# Editing an antibody against an archaeal acyl-CoA thioesterase

The target is an acyl-CoA thioesterase from Archaea, a type of enzyme that cleaves fatty acyl groups from coenzyme A. The site spans several strands, their connecting loops and part of a helix.

Target sequence: MGSWHESRLRVRFEETDTMQVVYYGKFFVWMEVGRVNLMRDIGLPYGDWEKQGLAIPVVQAHADYRASAHFDEEILVKTRVSEVGNRSVKFENEVHRLPEGELLCTGHTVHALTGKGGLAVVFSEELRQRLISS

Starting antibody variable domains: VH: EVKLEESGGGLVQPGGSMKLSCAASGFTLSSYYMNWVRQSPEKGLEWVAEILSAKINGAIYYAESVKERFTILRDDSKSSVYLQMNSLRAEDTGIYYCSRSPDGDGEDSEYGLDVWGAGTTVTVSS VL: DIQMTQSPTSLSASVGETVTITCRTSENIDNVLTWYQQKQGKSPQVLVYNANKLADGVPSRFSGSGSGTQYSLKINSLQPEDFGTYYCQHDKVSPGTFGGGTKLEIK

Backbone model:
Amino acid sequence: MGSWHESRLRVRFEETDTMQVVYYGKFFVWMEVGRVNLMRDIGLPYGDWEKQGLAIPVVQAHADYRASAHFDEEILVKTRVSEVGNRSVKFENEVHRLPEGELLCTGHTVHALTGKGGLAVVFSEELRQRLISS
Amino acid sequence: EVKLEESGGGLVQPGGSMKLSCAASGFTLSSYYMNWVRQSPEKGLEWVAEILSAKINGAIYYAESVKERFTILRDDSKSSVYLQMNSLRAEDTGIYYCSRSPDGDGEDSEYGLDVWGAGTTVTVSS
Amino acid sequence: DIQMTQSPTSLSASVGETVTITCRTSENIDNVLTWYQQKQGKSPQVLVYNANKLADGVPSRFSGSGSGTQYSLKINSLQPEDFGTYYCQHDKVSPGTFGGGTKLEIK
């Protein structure tokens, strides 16, 4: 299980509904921000994967919502690699409101490693070790 | 103890159908990749079908030689894997093994078919 | 499909000899290669996984090596119980194809 990586963002007006509450689907966008930043930090930026014919599409996503978020709040997204399978990787997320640190959402995503033709492929040992030690 | 036990083989005429069963015990079936592998004197070991773990939505793959004729099925509630074989041909004759492959757990990477059943014989003969 | 070319197809050797079986792949499989031993009338059993790691209970006279597209299984000091058929398999991506096998016979 990897270390928690932190990403910060601020809620945009476009992310809220007419009641100024964040649309629940936007939490998955925030989880993506955290995941992309984590991958960049461990030397596996998403752009480099496409050059090698590899992708890590989401195959499962889950979120448990604890509290709402509102326009202009500062959001901390904590992300970690929680499991590395032979052909998949799982990311766990916590989403907090700052500065108080209130937990707004917990979740996870599972991604298959895919190559030619969209087929699930096994991680190389190098990729696997970078994810495990993240 | 981890075990796989195949059943359902026998004699069948060309064009016929047959369903093989694989009873699994000692492990959580949905956490593993499950495979059917067959063996004949002419071709040796030949991979037939695979169903991946529930973690990656049980993706299913078939050998080109059996595609659209065979269907692999997993029933987690019965800890069983099945192979429905239709439009059988003489070249489908062989010993059919059920086997499993690890999905990985983050600490060790292990690949390959780590547990095999004893096999069930399918004979397609006119 | 990734092609697996295993050689030799058959091999005759005496107890105490050292033998090597090779497996070539049509593309890089990142060491996702398994060697199996199959004794007469039995199902296959894993000898070596991840190209070079011995399965539990496998004698140290067995060793696997290689990378990329070329892999080998070496048996030092051949014993009577080592006769049988040996297969390589990749599991990098579906389909996980097998080599054609090597039948190892006592001279």

Residues are numbered sequentially along each chain. Every structure and outcome here is computed rather than measured.

## Heavy-chain Ile56 to Val and Tyr111 to Trp

Does this pair raise affinity, lower it or leave it unchanged?

Prediction: It lowers affinity sharply. Originally, heavy-chain Ile56 grazes target Val59, Arg87, Ser88 and Ala112, while heavy-chain Tyr111 rests against target Asn86 and Val122. The candidate has no reliable pose. Tryptophan may be too bulky, but either edit could be responsible.

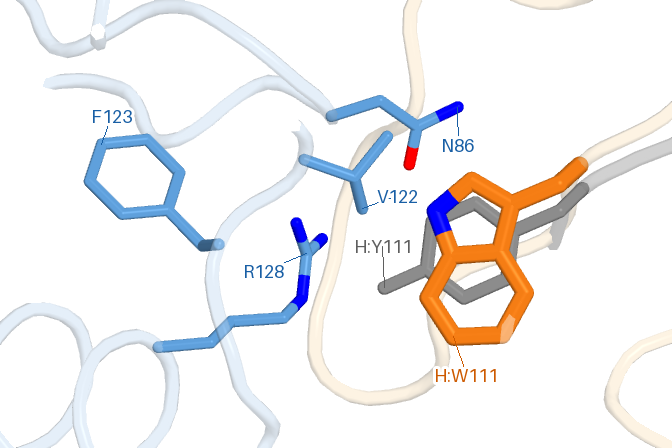
Heavy-chain Tyr111 to Trp near target Asn86, Val122, Phe123 and Arg128, with the old side chain gray, the new one orange and target residues blue. The close-ups each come from a single predicted structure, whose polar contacts are dashed; the text follows the consensus of the predictions, so the two can differ.

## Heavy-chain Gly104 to Ser and Glu107 to Pro

Are these CDR-H3 edits harmful or helpful to the complex?

Prediction: Helpful. Both original residues only brush the target. Ser104 now hydrogen-bonds to target Asn86 through backbone and side chain, and Pro107's backbone bonds to target Gln129. Heavy-chain Asp103 switches from its backbone to its side chain to bond with the Asn86 backbone.

Replacing glycine and adding proline may also steady the loop, though neither edit can take sole credit. This candidate becomes the running best.

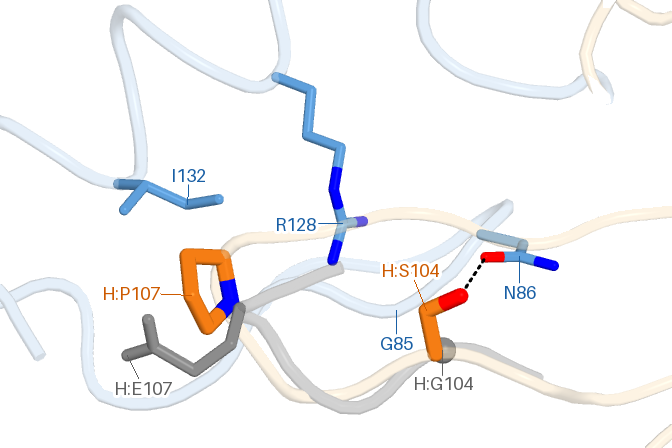
Heavy-chain Gly104 to Ser and Glu107 to Pro near target Gly85, Asn86, Arg128 and Ile132.

## Heavy-chain Tyr111 to Ser

Where does this candidate land relative to the running best?

Prediction: Above it. Tyrosine packs against target Asn86 and Val122, whereas serine only skims Asn86. Lost contact does not explain a gain, but a small side chain may give CDR-H3 room to settle. The edit carries forward.

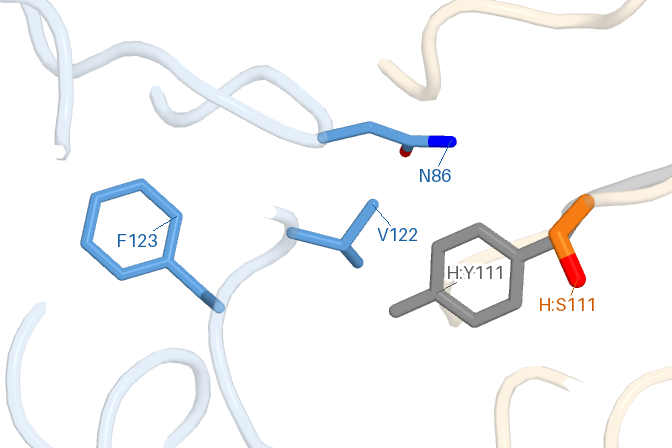
Heavy-chain Tyr111 to Ser near target Asn86, Val122 and Phe123.

## Heavy-chain Tyr33 to Trp

Is this candidate a stronger or weaker binder than the running best?

Prediction: Much weaker. Tyr33, in CDR-H1, lies against target Arg87, and with tryptophan no dependable pose emerges. Aromatic rings generally suit arginine, so the larger ring's shape or the missing hydroxyl may be the problem.

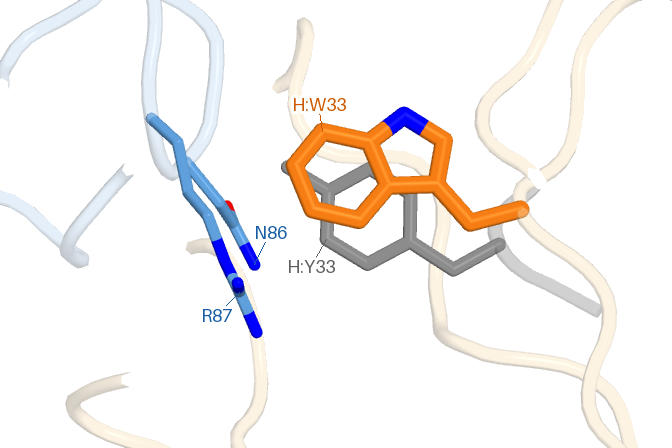
Heavy-chain Tyr33 to Trp, laid onto the earlier design's pose, near target Asn86 and Arg87.

## Heavy-chain Ser111 to Arg and light-chain Lys92 to Val

Do these edits enhance affinity, reduce it or make no difference?

Prediction: They reduce it greatly. Arg111 reaches further than serine, packing on target Val122 and bonding to the backbone of target Phe123. Light-chain Val92 keeps the backbone pairing with Val122 but lacks lysine's side-chain bond.

Elsewhere, heavy-chain Tyr33, Tyr61 and Ser104 gain hydrogen bonds, but Ser104 lets go of target Asn86 and light-chain Asp30 leaves target Ser124. The new contacts apparently cannot replace the old.

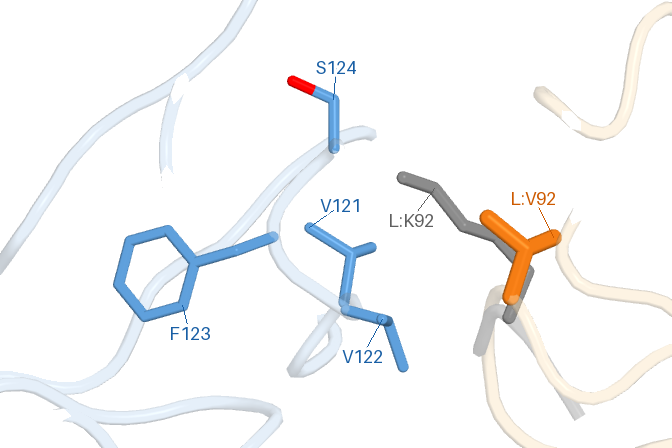
Light-chain Lys92 to Val near target Val121, Val122, Phe123 and Ser124.

## Heavy-chain Asp103 to Asn

Does this edit help or harm the complex?

Prediction: It harms it badly. Aspartate's side chain bonds to the backbone of target Asn86, and asparagine leaves the pose uncertain. The two are nearly the same size, suggesting that the charged carboxylate matters.

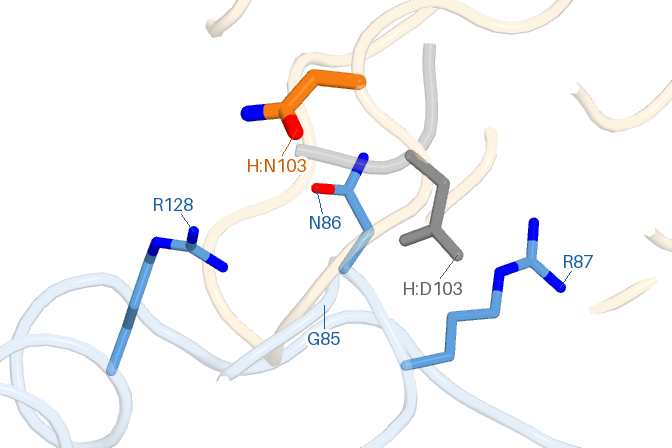
Heavy-chain Asp103 to Asn, laid onto the earlier design's pose, near target Gly85, Asn86, Arg87 and Arg128.

## Heavy-chain Leu52 to Ile

Where does this candidate stand against the running best?

Prediction: Far below it. Leu52, in CDR-H2, packs against target Arg87, while the isoleucine version finds no convincing placement. Isoleucine branches closer to the backbone, which may spoil a snug fit.

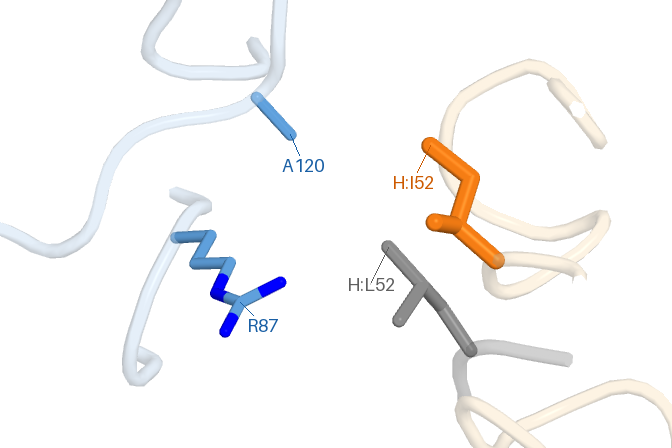
Heavy-chain Leu52 to Ile near target Arg87 and Ala120.

## Heavy-chain Asn57 to Thr and Asp103 to Tyr

Does this pair make binding stronger or weaker?

Prediction: Far weaker. Asn57 hydrogen-bonds to target Gln60 and the backbone of target Val59, while Asp103 holds the target Asn86 backbone. The candidate has no trustworthy pose. Threonine may lack the reach, and tyrosine removes the carboxylate, but their effects cannot be separated.

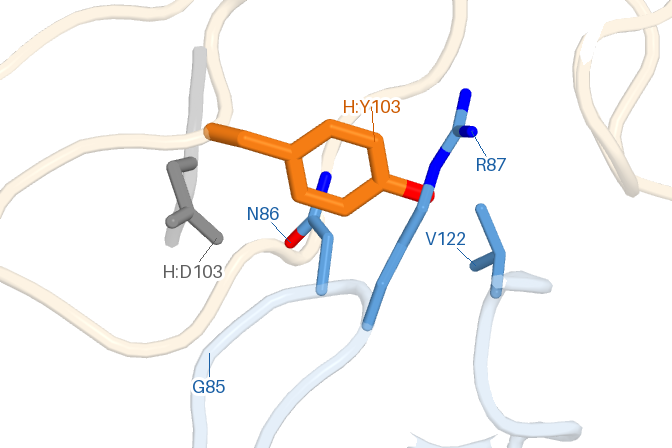
Heavy-chain Asp103 to Tyr, laid onto the earlier design's pose, near target Gly85, Asn86, Arg87 and Val122.

## Heavy-chain Asp103 to Glu

Is this edit affinity-enhancing, affinity-reducing or neutral?

Prediction: Strongly affinity-reducing. Glutamate keeps both the charge and the bond to the target Asn86 backbone, so the contacts do not explain the drop. Taken with the asparagine result, this suggests the position needs aspartate's short reach as well as its charge.

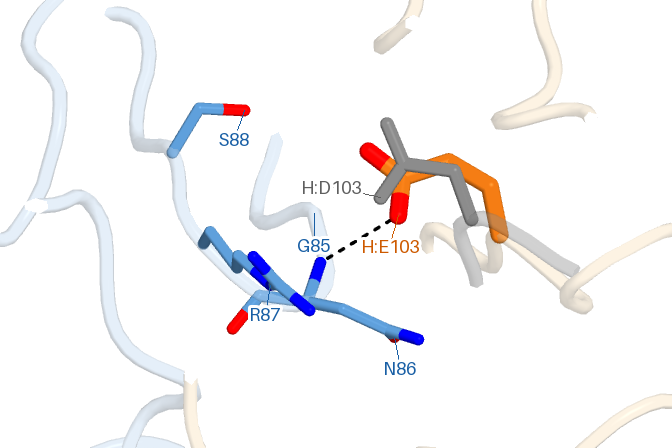
Heavy-chain Asp103 to Glu near target Gly85, Asn86, Arg87 and Ser88.

## Heavy-chain Ser104 to Lys and light-chain Ser94 to Glu

Are these edits helpful or harmful?

Prediction: Very harmful. Heavy-chain Ser104 bonds to target Asn86 and light-chain Ser94 to target Arg87. With the replacements, the antibody has no clear position. Glutamate could in principle pair with arginine, but either long side chain may overfill a space suited to serine.

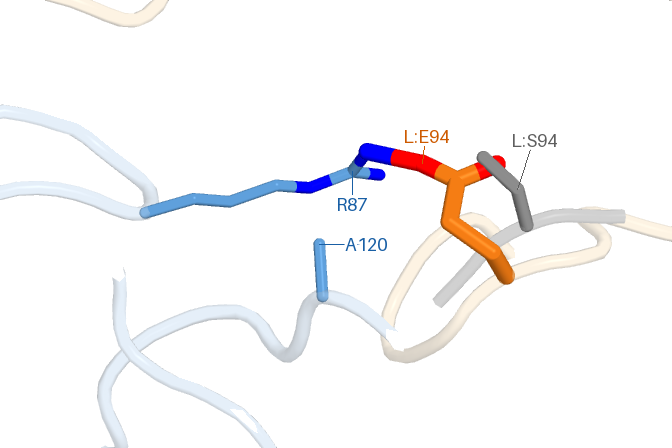
Light-chain Ser94 to Glu near target Arg87 and Ala120.

## Light-chain Asp30 to Lys

Does this candidate land above or below the running best?

Prediction: Far below. Asp30, in CDR-L1, sits against target Ser124, and lysine yields no reliable pose. That modest contact hardly explains the loss, though added length or reversed charge could contribute.

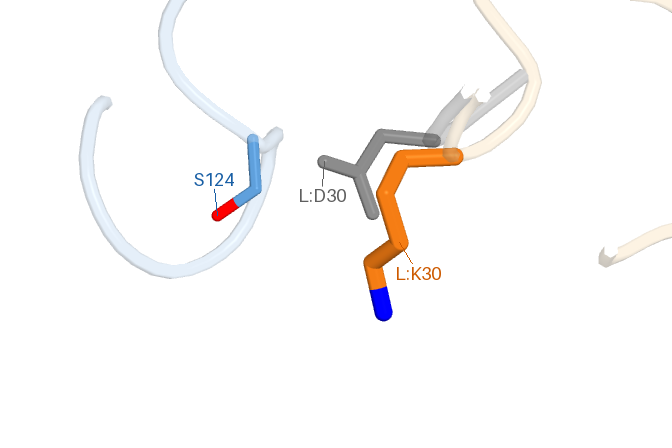
Light-chain Asp30 to Lys, laid onto the earlier design's pose, near target Ser124.

## Heavy-chain Tyr33 to Thr and Asn57 to Arg

Is this a stronger or weaker binder than the running best?

Prediction: Much weaker. Thr33 makes no lasting contact where tyrosine meets target Arg87. Arg57 trades asparagine's bonds to target Val59 and Gln60 for packing on Val59 and a bond to the target Val58 backbone. Heavy-chain Lys55 loses its salt bridge to target Glu83, and heavy-chain Ser104 releases target Asn86, suggesting a wider shift.

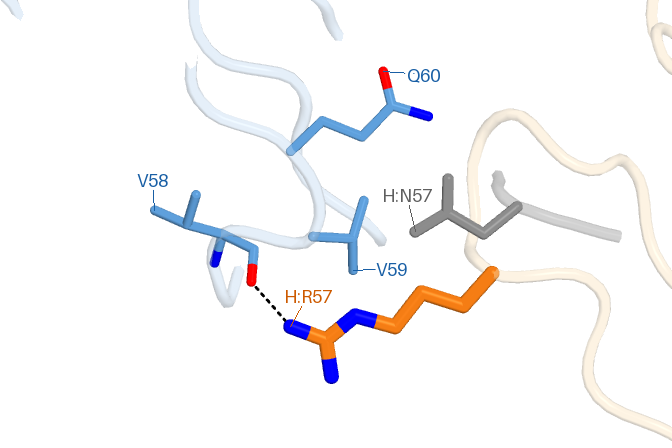
Heavy-chain Asn57 to Arg near target Val58, Val59 and Gln60.

## Heavy-chain Ile56 to Ala and light-chain Asp30 to Tyr

Does affinity rise, fall or hold steady?

Prediction: It falls steeply. In the running best, heavy-chain Ile56 packs against target Arg87, Ser88 and Ala112, and light-chain Asp30 against target Ser124. No credible pose remains. Alanine may leave a gap, or tyrosine may crowd its neighbours.

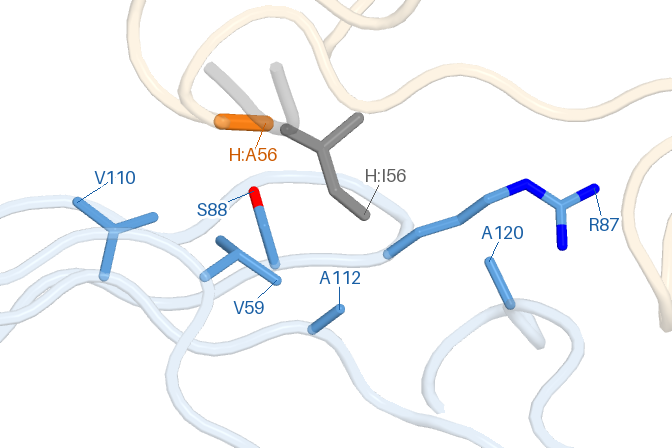
Heavy-chain Ile56 to Ala near target Val59, Arg87, Ser88, Val110, Ala112 and Ala120.

## Heavy-chain Leu52 to Phe and light-chain Val93 to Met

Does this pair harm or help the complex?

Prediction: It harms it severely. Heavy-chain Phe52 packs on target Ala120 instead of Arg87, and light-chain Met93 keeps target Val121 but loses Leu119. Heavy-chain Ala54, Lys55 and Ser104 also lose polar contacts with target Gln60, Glu83 and Asn86, respectively. The extra bulk may push the antibody out of register.

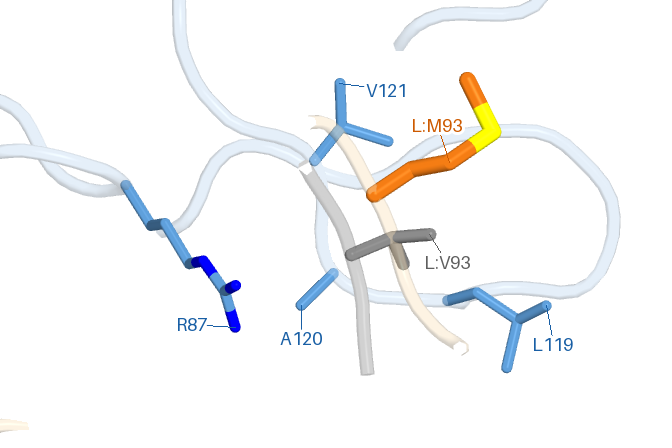
Light-chain Val93 to Met near target Arg87, Leu119, Ala120 and Val121.

## The overall best design

The best design carries heavy-chain Gly104 to Ser, Glu107 to Pro and Tyr111 to Ser. It is predicted to bind better than the start, with a confidently modelled interface.

Final sequence: VH: EVKLEESGGGLVQPGGSMKLSCAASGFTLSSYYMNWVRQSPEKGLEWVAEILSAKINGAIYYAESVKERFTILRDDSKSSVYLQMNSLRAEDTGIYYCSRSPDSDGPDSESGLDVWGAGTTVTVSS VL: DIQMTQSPTSLSASVGETVTITCRTSENIDNVLTWYQQKQGKSPQVLVYNANKLADGVPSRFSGSGSGTQYSLKINSLQPEDFGTYYCQHDKVSPGTFGGGTKLEIK

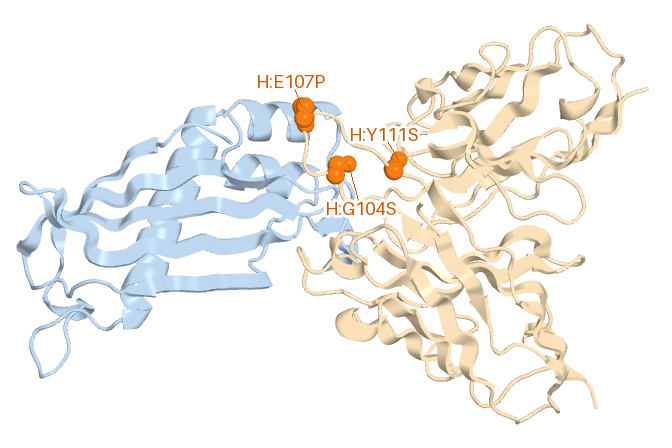
The whole final complex, with the target pale blue, the antibody pale orange and side chains that differ from the start as orange spheres.

## What this target wants from a binder

The predictions favor a close fit around target Asn86 and Arg87. For Asn86, that means short polar side chains at heavy-chain Asp103 and Ser104, with a small residue at heavy-chain 111. Ser104 is favored together with heavy-chain Pro107, whose backbone meets target Gln129. For Arg87, it means packing from heavy-chain Tyr33, Leu52 and Ile56, with polar support from heavy-chain Glu50 and light-chain Ser94.

Around that centre, the favored design keeps heavy-chain Asn57's amide at target Gln60 and heavy-chain Lys55's charge at target Glu83. Light-chain Lys92, Val93 and Asp30 cover the stretch from target Leu119 to Ser124. Several of these preferences rest only on paired edits or modelled contacts.

The predictions argue against adding bulk around Arg87, reversing the charge at light-chain 30, or giving up Ser104's bonds to Asn86. Even conservative swaps fare poorly at heavy-chain 33, 52 and 103.